User: The target is a CBM2 domain-containing protein from Catellatospora, and the site poses a mixed problem. A strand with exposed backbone carries two arginines, Arg5 and Arg7. Beside it lie a greasy patch (Ile2, Val4, Cys75, Cys82), an exposed Trp32 next to acidic Glu33, and an acidic end at Asp85. A binder has to pair with backbone, fill the greasy patch and match charges at once. The target sequence is: MISVRVRNTGTAPLAWTVRIQLPQGATVDGDWEADRSGQDGVWTFTPERGDLAPGASLTFGFIGRRGQGDFPVTCTVNGVACQAD
The starting binder, a nanobody, is: QVQLVESGGGSVQAGGSLRLSCAASGYISSIEIMGWFRQAPGKEREGVAALATSTGRGYYADSVKGRFTVSLDNAKNTVYLQMNSLKPEDTALYYCAAQRLSDSDTNTISFVDYWGQGTQVTVSA
How does it meet that problem?

Advisor: Mostly through CDR3. Binder residues Asn107 to Ser110 pair backbone to backbone with the target's Ser3, Arg5, Gln83 and Asp85, while binder Ile109 fills the greasy patch. CDR2 covers the target's Trp32 with Ala50 and Tyr59, and binder Arg57 forms a salt bridge with target Glu33. Binder numbers simply count along the chain. Every structure and every change in binding discussed here is computed by a structure prediction model that judges the interface; none is measured in a lab.

User: Trial 1 is L101H + I109Y + S110H, all in CDR3. Leu101 only grazes target Arg5 and Asp85. Ile109 packs against target Ile2, Val4, Cys75 and Cys82, and Ser110 hydrogen-bonds to target Asp85. I need a binder at least as good as the baseline. Does this variant clear that bar?

Advisor: No, it is predicted to fall short, plainly. Tyr109 keeps its backbone pairing and reaches target Pro72, Gln83 and Ala84, but loses Val4. His110 packs on Asp85 without the old hydrogen bond, and His101 has no steady contact. One plausible reason is that tyrosine's larger, partly polar side chain suits the greasy patch less well than isoleucine. The three substitutions came together, so none can be blamed alone. The baseline stays as it was.

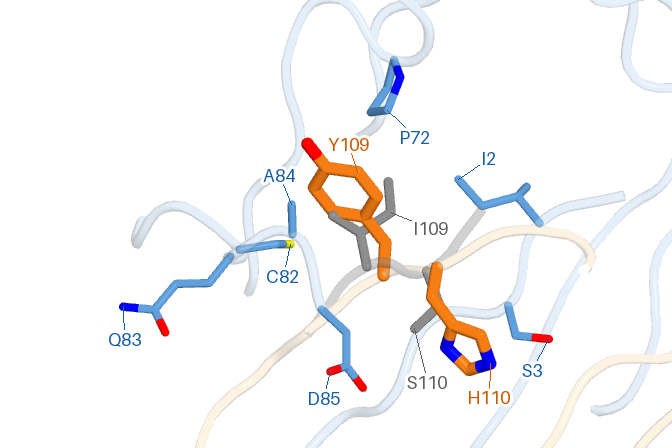
I109Y and S110H in the binder, shown with target residues Ile2, Ser3, Pro72, Cys82, Gln83, Ala84 and Asp85; old side chains are gray, new ones orange and the target's residues blue. Dashes in these pictures mark polar contacts in a single prediction; a bond that most other predictions lack is treated as absent in the text.

User: Trial 2 is R57F + Y59W in CDR2. Arg57 holds its salt bridge with target Glu33; Tyr59 packs on target Trp32 and hydrogen-bonds to Glu33. Is this a gain-of-affinity substitution?

Advisor: No, predicted affinity is essentially unchanged, so the baseline stands. Phe57 now packs on target Trp32, and Trp59 covers Gly30, Trp32 and Ile63. Both bonds to Glu33 are gone. Perhaps the added aromatic contact offsets the lost polar ones.

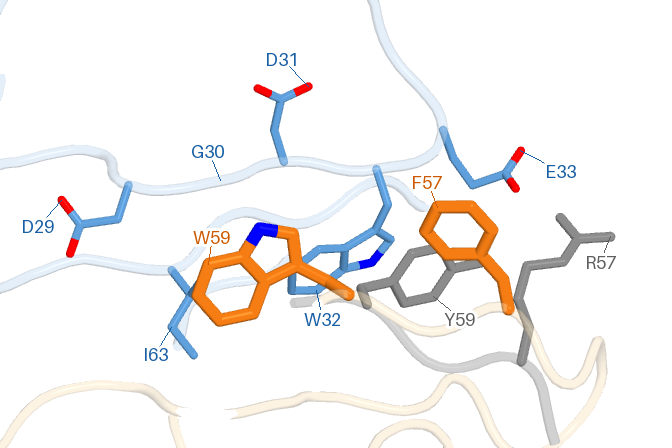
R57F and Y59W in the binder, shown with target residues Asp29, Gly30, Asp31, Trp32, Glu33 and Ile63.

User: Trial 3 is G35K + D103M + T106A. Gly35, in CDR1, lies at the edge of target Met1. In CDR3, Asp103 sits near target Arg5, and Thr106 near Arg5, Arg7 and Gln83, all with slight contact. Statement: this combination would impair recognition of the target. True?

Advisor: True, recognition is predicted to be impaired, and by a large margin. The model no longer places the binder reliably, so there are no new contacts to interpret. Swapping Asp103 for methionine does remove a negative charge near the target's arginines, which may contribute, but the trial cannot separate it from the other two. The baseline is kept.

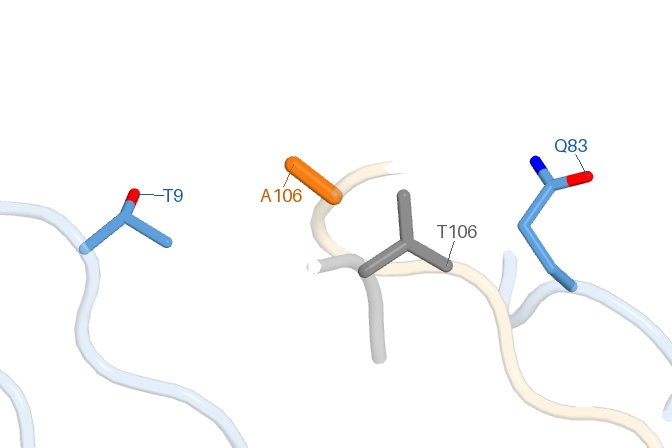
T106A, with the variant laid onto the earlier design's pose, beside target residues Thr9 and Gln83.

User: Trial 4 is E32D + A52P + T106E. Glu32, in CDR1, grazes target Thr59. Ala52, in CDR2, has no steady contact, and Thr106 still only skims Arg5, Arg7 and Gln83. What's the binding verdict?

Advisor: Favorable: stronger binding is predicted, a plain improvement. Pro52 now packs on target Trp32, and Glu106 packs on Gln83. Asp32 touches nothing steadily, and the Arg57 salt bridge with Glu33 drops out of the model. The new contacts at 52 and 106 may explain the gain, though their shares are unknown. All three substitutions carry forward into the new baseline.

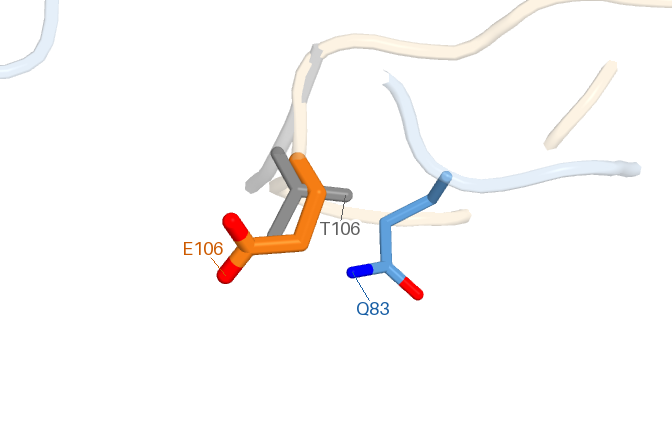
T106E in the binder, shown with target residue Gln83.

User: Trial 5 is P52W + Q99T + S110L. Pro52 packs on target Trp32. In CDR3, Gln99 hydrogen-bonds to the backbone of target Met1 and to Ser3, while Ser110 hydrogen-bonds to Asp85. Evaluate the effect on the affinity of the binder for the target.

Advisor: Predicted affinity decreases, by a lot. Trp52 packs on Trp32 and Thr59, and the Arg57 salt bridge returns, yet Thr99 barely reaches Met1 and Ser3. Leu110 packs on Ser3 and Asp85 but cannot hydrogen-bond through its side chain. The likely cost is that lost polar bonding, although the trial doesn't isolate it from the tryptophan. The baseline is unchanged.

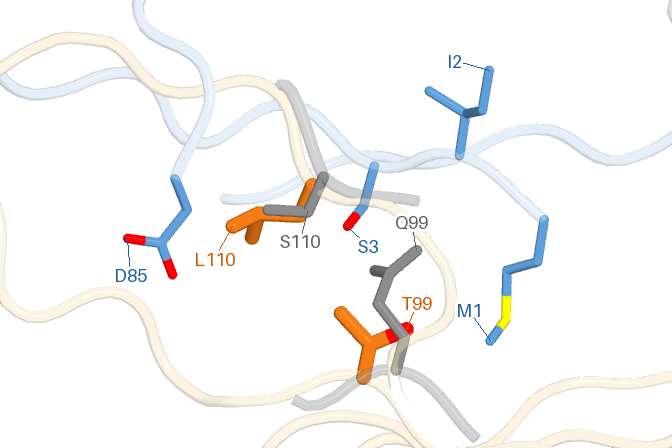
Q99T and S110L in the binder, shown with target residues Met1, Ile2, Ser3 and Asp85.

User: Trial 6 is A50I + T108S. Ala50, in CDR2, packs on target Trp32; Thr108, in CDR3, pairs through its backbone with Arg5. Which direction does the affinity for the target move?

Advisor: Downward, and far, according to the prediction. On paper the contacts look intact: Ile50 packs on Met1 as well as Trp32, and Ser108 keeps the backbone pairing and adds Gln83. Framework Glu44 does lose its packing on target Arg65, but that hardly accounts for so large a drop. The contacts leave this result unexplained, and the baseline stays.

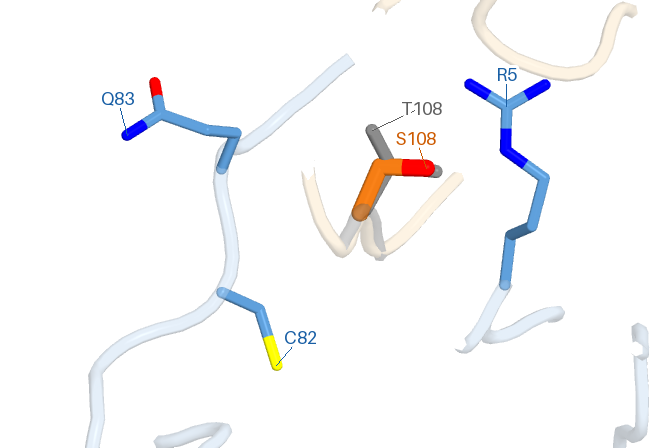
T108S in the binder, shown with target residues Arg5, Cys82 and Gln83.

User: Trial 7 is A50G + Y59K, both in CDR2. Ala50 packs on target Trp32, and Tyr59 packs there too while hydrogen-bonding to Glu33. Again I need a binder at least as good as the baseline. Does this one qualify?

Advisor: No, it is predicted to fall far short. The binder's placement becomes unreliable, so no new contacts can be read. Lysine could suit acidic Glu33, but it has no aromatic ring to lay against Trp32, and that may be the larger loss. A50G could also contribute. The baseline remains.

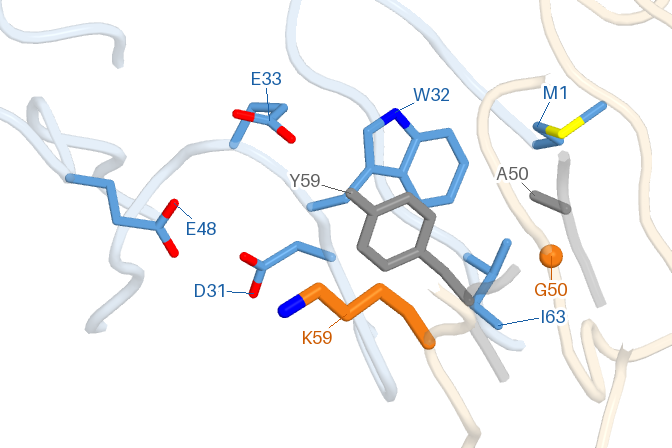
A50G and Y59K in the binder, shown with target residues Met1, Asp31, Trp32, Glu33, Glu48 and Ile63.

User: Trial 8 is A50S + D105P. Ala50 has the same packing on target Trp32, and Asp105, in CDR3, lies close to Arg7 and Thr9 with little real contact. Is this a gain-of-affinity substitution?

Advisor: No, it is predicted to reduce affinity, plainly. Ser50 still packs on Trp32, and Pro105 stays near Arg7 and Thr9. Neighboring Ser104 loses its backbone hydrogen bond to Arg5. Proline also removes a negative charge near Arg7, a possible reason for the decline. The baseline holds.

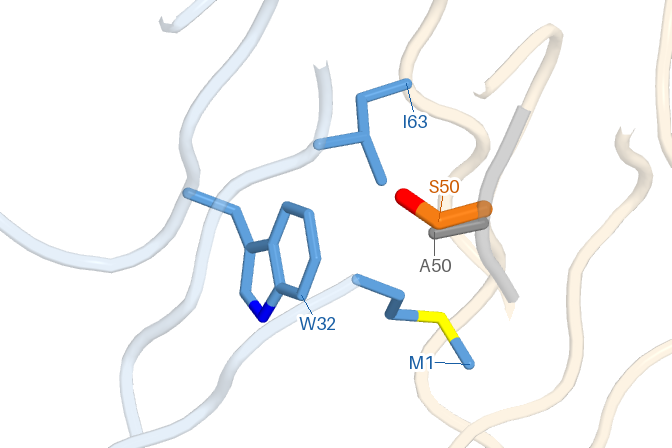
A50S in the binder, shown with target residues Met1, Trp32 and Ile63.

User: Trial 9 is D32K + T53V. Neither Asp32 in CDR1 nor Thr53 in CDR2 has a steady contact with the target. Statement: this pair would impair recognition. True?

Advisor: Not true; recognition is predicted to improve, plainly. Lys32 now hydrogen-bonds to target Ser3, while Val53 still touches nothing steadily. Binder Ser102 loses a backbone hydrogen bond to Arg5. The new polar contact from Lys32 may help, but the pair was not split. Both substitutions join the baseline.

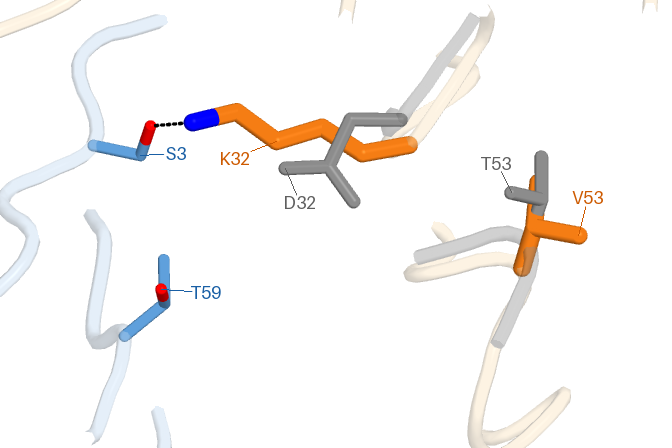
D32K and T53V in the binder, shown with target residues Ser3 and Thr59.

User: Trial 10 is R100I + V112Y in CDR3. In the current baseline Arg100 forms a salt bridge with target Asp85, and Val112 packs on Met1. What's the binding verdict?

Advisor: Unfavorable: much weaker binding is predicted. Ile100 barely meets Asp85, while Tyr112 still packs on Met1. Lys32 also loses its bond to Ser3. Isoleucine has no charge to offer Asp85, which is a plausible part of the cost, with V112Y's share unknown. The baseline doesn't change.

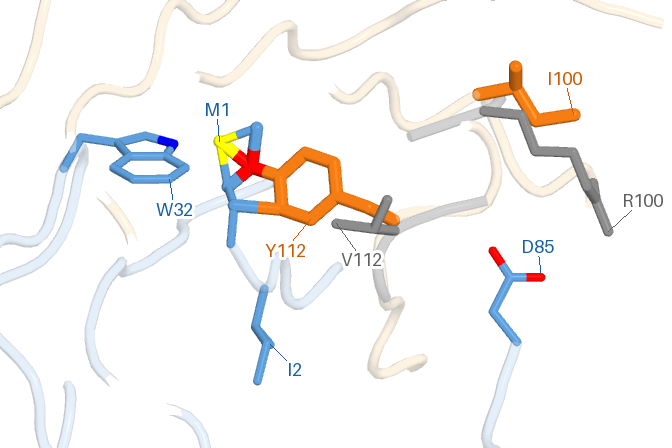
R100I and V112Y in the binder, shown with target residues Met1, Ile2, Trp32 and Asp85.

User: Trial 11 is R100V + E106T + N107S. Arg100 has its salt bridge with target Asp85, and Glu106 packs on Gln83. Asn107 hydrogen-bonds to the backbone of Arg7, packs on Val77 and pairs through its backbone with Gln83. Evaluate the effect on affinity.

Advisor: Predicted affinity decreases, plainly. Val100 and Thr106 make only faint contact. Ser107 keeps its hydrogen bonds but not its packing on Val77. Binder Asp103 gains a salt bridge with Arg5, evidently not enough to compensate. The smaller side chains at 106 and 107 and the missing charge at 100 all reduce contact, and the trial cannot rank them. The baseline is retained.

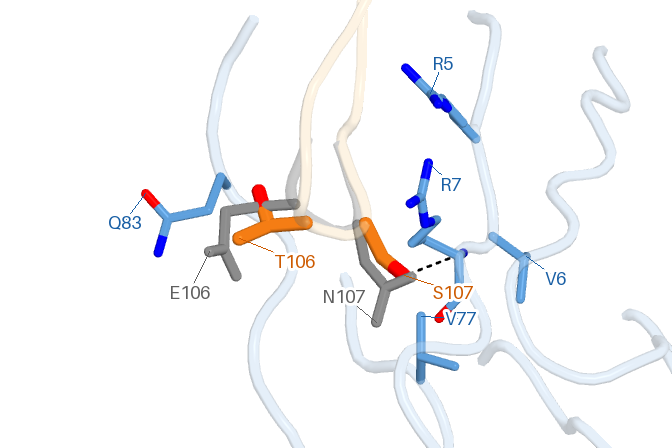
E106T and N107S in the binder, shown with target residues Arg5, Val6, Arg7, Val77 and Gln83.

User: Trial 12 is G35N + S102Q + D103N. Gly35 sits at the edge of target Met1, Ser102 hydrogen-bonds to Asp85, and Asp103 lies near Asp85 with slight contact. Which direction does affinity move?

Advisor: Downward, by a large predicted margin. As in trial 3, the binder is no longer placed reliably, so the contacts cannot say why. Both trials alter Gly35 and Asp103 together, which makes either position a suspect without convicting one. The baseline stays put.

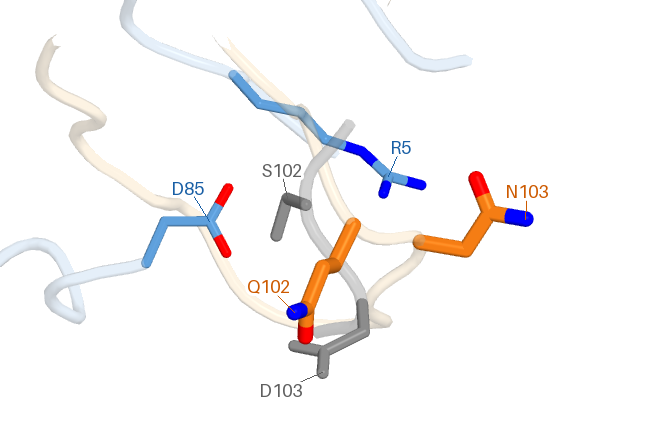
S102Q and D103N in the binder, shown with target residues Arg5 and Asp85.

User: Trial 13 is P52D + R100V + N107S. Pro52 packs on target Trp32, Arg100 bridges to Asp85, and Asn107 has the Arg7, Val77 and Gln83 contacts already described. Is this variant at least as good as the baseline?

Advisor: No, the prediction puts it plainly below. Asp52 has no steady contact, and Val100 only brushes Asp85. Ser107 keeps the bond to Arg7's backbone but loses both Val77 and the Gln83 pairing. A charged aspartate is a poor replacement for proline against Trp32's aromatic face, one likely factor among three. The baseline is untouched.

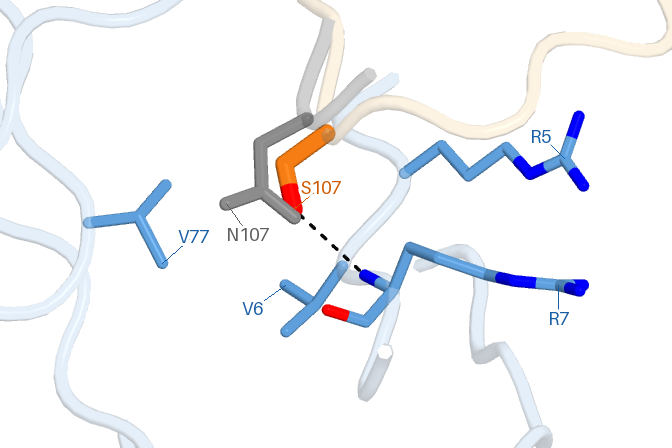
N107S in the binder, shown with target residues Arg5, Val6, Arg7 and Val77.

User: Trial 14 is K32T + G35A + S102D. Lys32 hydrogen-bonds to target Ser3, Gly35 grazes Met1, and Ser102 hydrogen-bonds to Asp85. Is this a gain-of-affinity substitution?

Advisor: No, it is predicted to reduce affinity, plainly. Thr32 loses contact, while Ala35 packs on Met1. Asp102 gains a backbone hydrogen bond to Arg5 but places its negative charge close to Asp85, and Arg100's salt bridge with Asp85 disappears. Repulsion between the two acids is a reasonable suspect. The baseline persists.

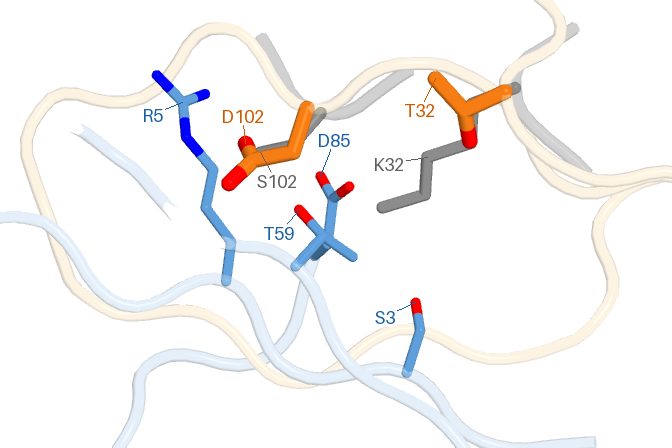
K32T and S102D in the binder, shown with target residues Ser3, Arg5, Thr59 and Asp85.

User: Trial 15 is P52I + L101V + T108I. Pro52 packs on target Trp32, Leu101 grazes Asp85, and Thr108 pairs through its backbone with Arg5. Statement: this combination would impair recognition. True?

Advisor: Not true; recognition is predicted to improve, plainly. Ile52 still packs on Trp32, and Val101 now packs on Arg5. Ile108 keeps the backbone pairing and adds packing on Gln83 and Asp85. Asp103 gains a salt bridge with Arg5, while Lys32's bond to Ser3 and Arg100's bridge to Asp85 are lost. The extra CDR3 packing may outweigh those losses. All three substitutions enter the baseline.

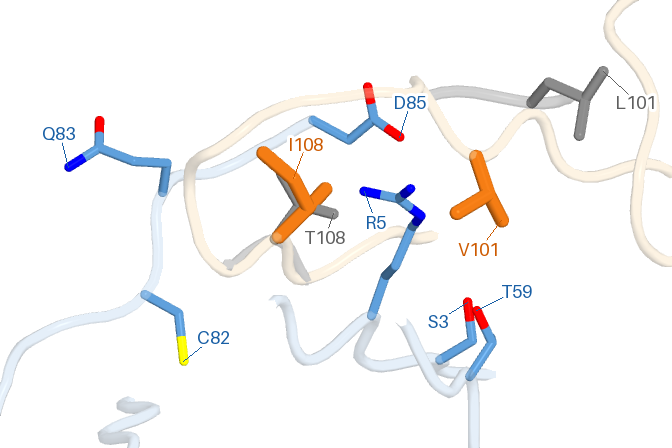
L101V and T108I in the binder, shown with target residues Ser3, Arg5, Thr59, Cys82, Gln83 and Asp85.

User: Trial 16 is I52L + Y59L + E106D. Ile52 packs on target Trp32, Tyr59 packs there and hydrogen-bonds to Glu33, and Glu106 packs on Gln83. What's the binding verdict?

Advisor: Unfavorable: far weaker binding is predicted. Leu52 packs on Trp32 and Thr59, Leu59 on Gly30, Asp31, Trp32 and Ile63, and Asp106 still on Gln83. What Leu59 lacks is the aromatic ring and the hydrogen bond to Glu33, a likely but unisolated cause. The baseline is not replaced.

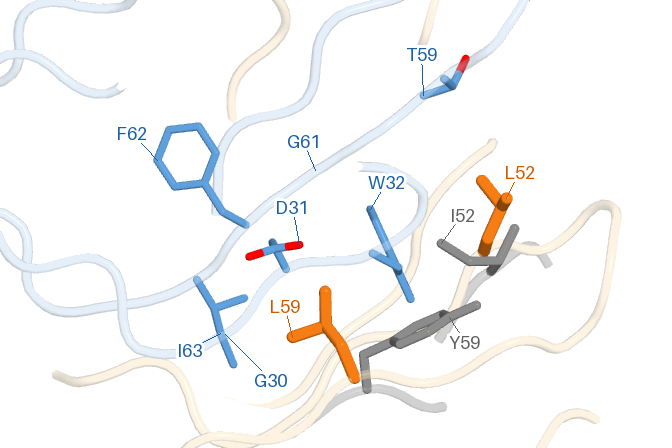
I52L and Y59L in the binder, shown with target residues Gly30, Asp31, Trp32, Thr59, Gly61, Phe62 and Ile63.

User: That was the last trial. Which design ends up best?

Advisor: The trial 15 variant, predicted to bind far better than the start. Relative to the start it carries E32K, A52I, T53V, L101V, T106E and T108I. Its sequence is: QVQLVESGGGSVQAGGSLRLSCAASGYISSIKIMGWFRQAPGKEREGVAALIVSTGRGYYADSVKGRFTVSLDNAKNTVYLQMNSLKPEDTALYYCAAQRVSDSDENIISFVDYWGQGTQVTVSA

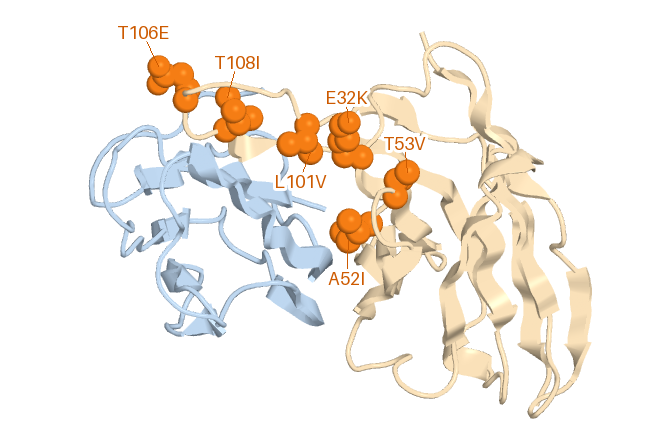
The whole final complex, with the target in pale blue, the binder in pale orange and the side chains that differ from the start as orange spheres.

User: What, then, does this target want from a binder?

Advisor: The predictions favor a CDR3 that pairs with the target's backbone and fills its greasy patch. Ile109 suits that patch, and Ile108 adds packing beside it. Ser110 and Gln99 supply polar bonds to Asp85, Ser3 and Met1's backbone, while Asn107 reaches Arg7's backbone and Val77. Acids belong near the arginines: in the final model Asp103 bridges to Arg5 and Asp105 to Arg7. Glu106, packing on Gln83, appears in two improved designs, and its shorter replacements all sit in losing combinations.

In CDR2, an aromatic residue at 59 looks important against Trp32: tryptophan holds level alongside R57F, while lysine and leucine appear in large losses. Proline and isoleucine at 52 both occur in gains. Small Ala50 is safest left alone, since glycine, serine and isoleucine all accompany losses.

Things to avoid are an extra acid facing Asp85, loss of the positive charge at 100, and changes at Gly35, all seen only in losing trials. The Arg100 caution is softer, because the final model lacks its salt bridge. Most substitutions were tested in groups, so these are leanings to test singly, and whether the final design truly binds remains unknown.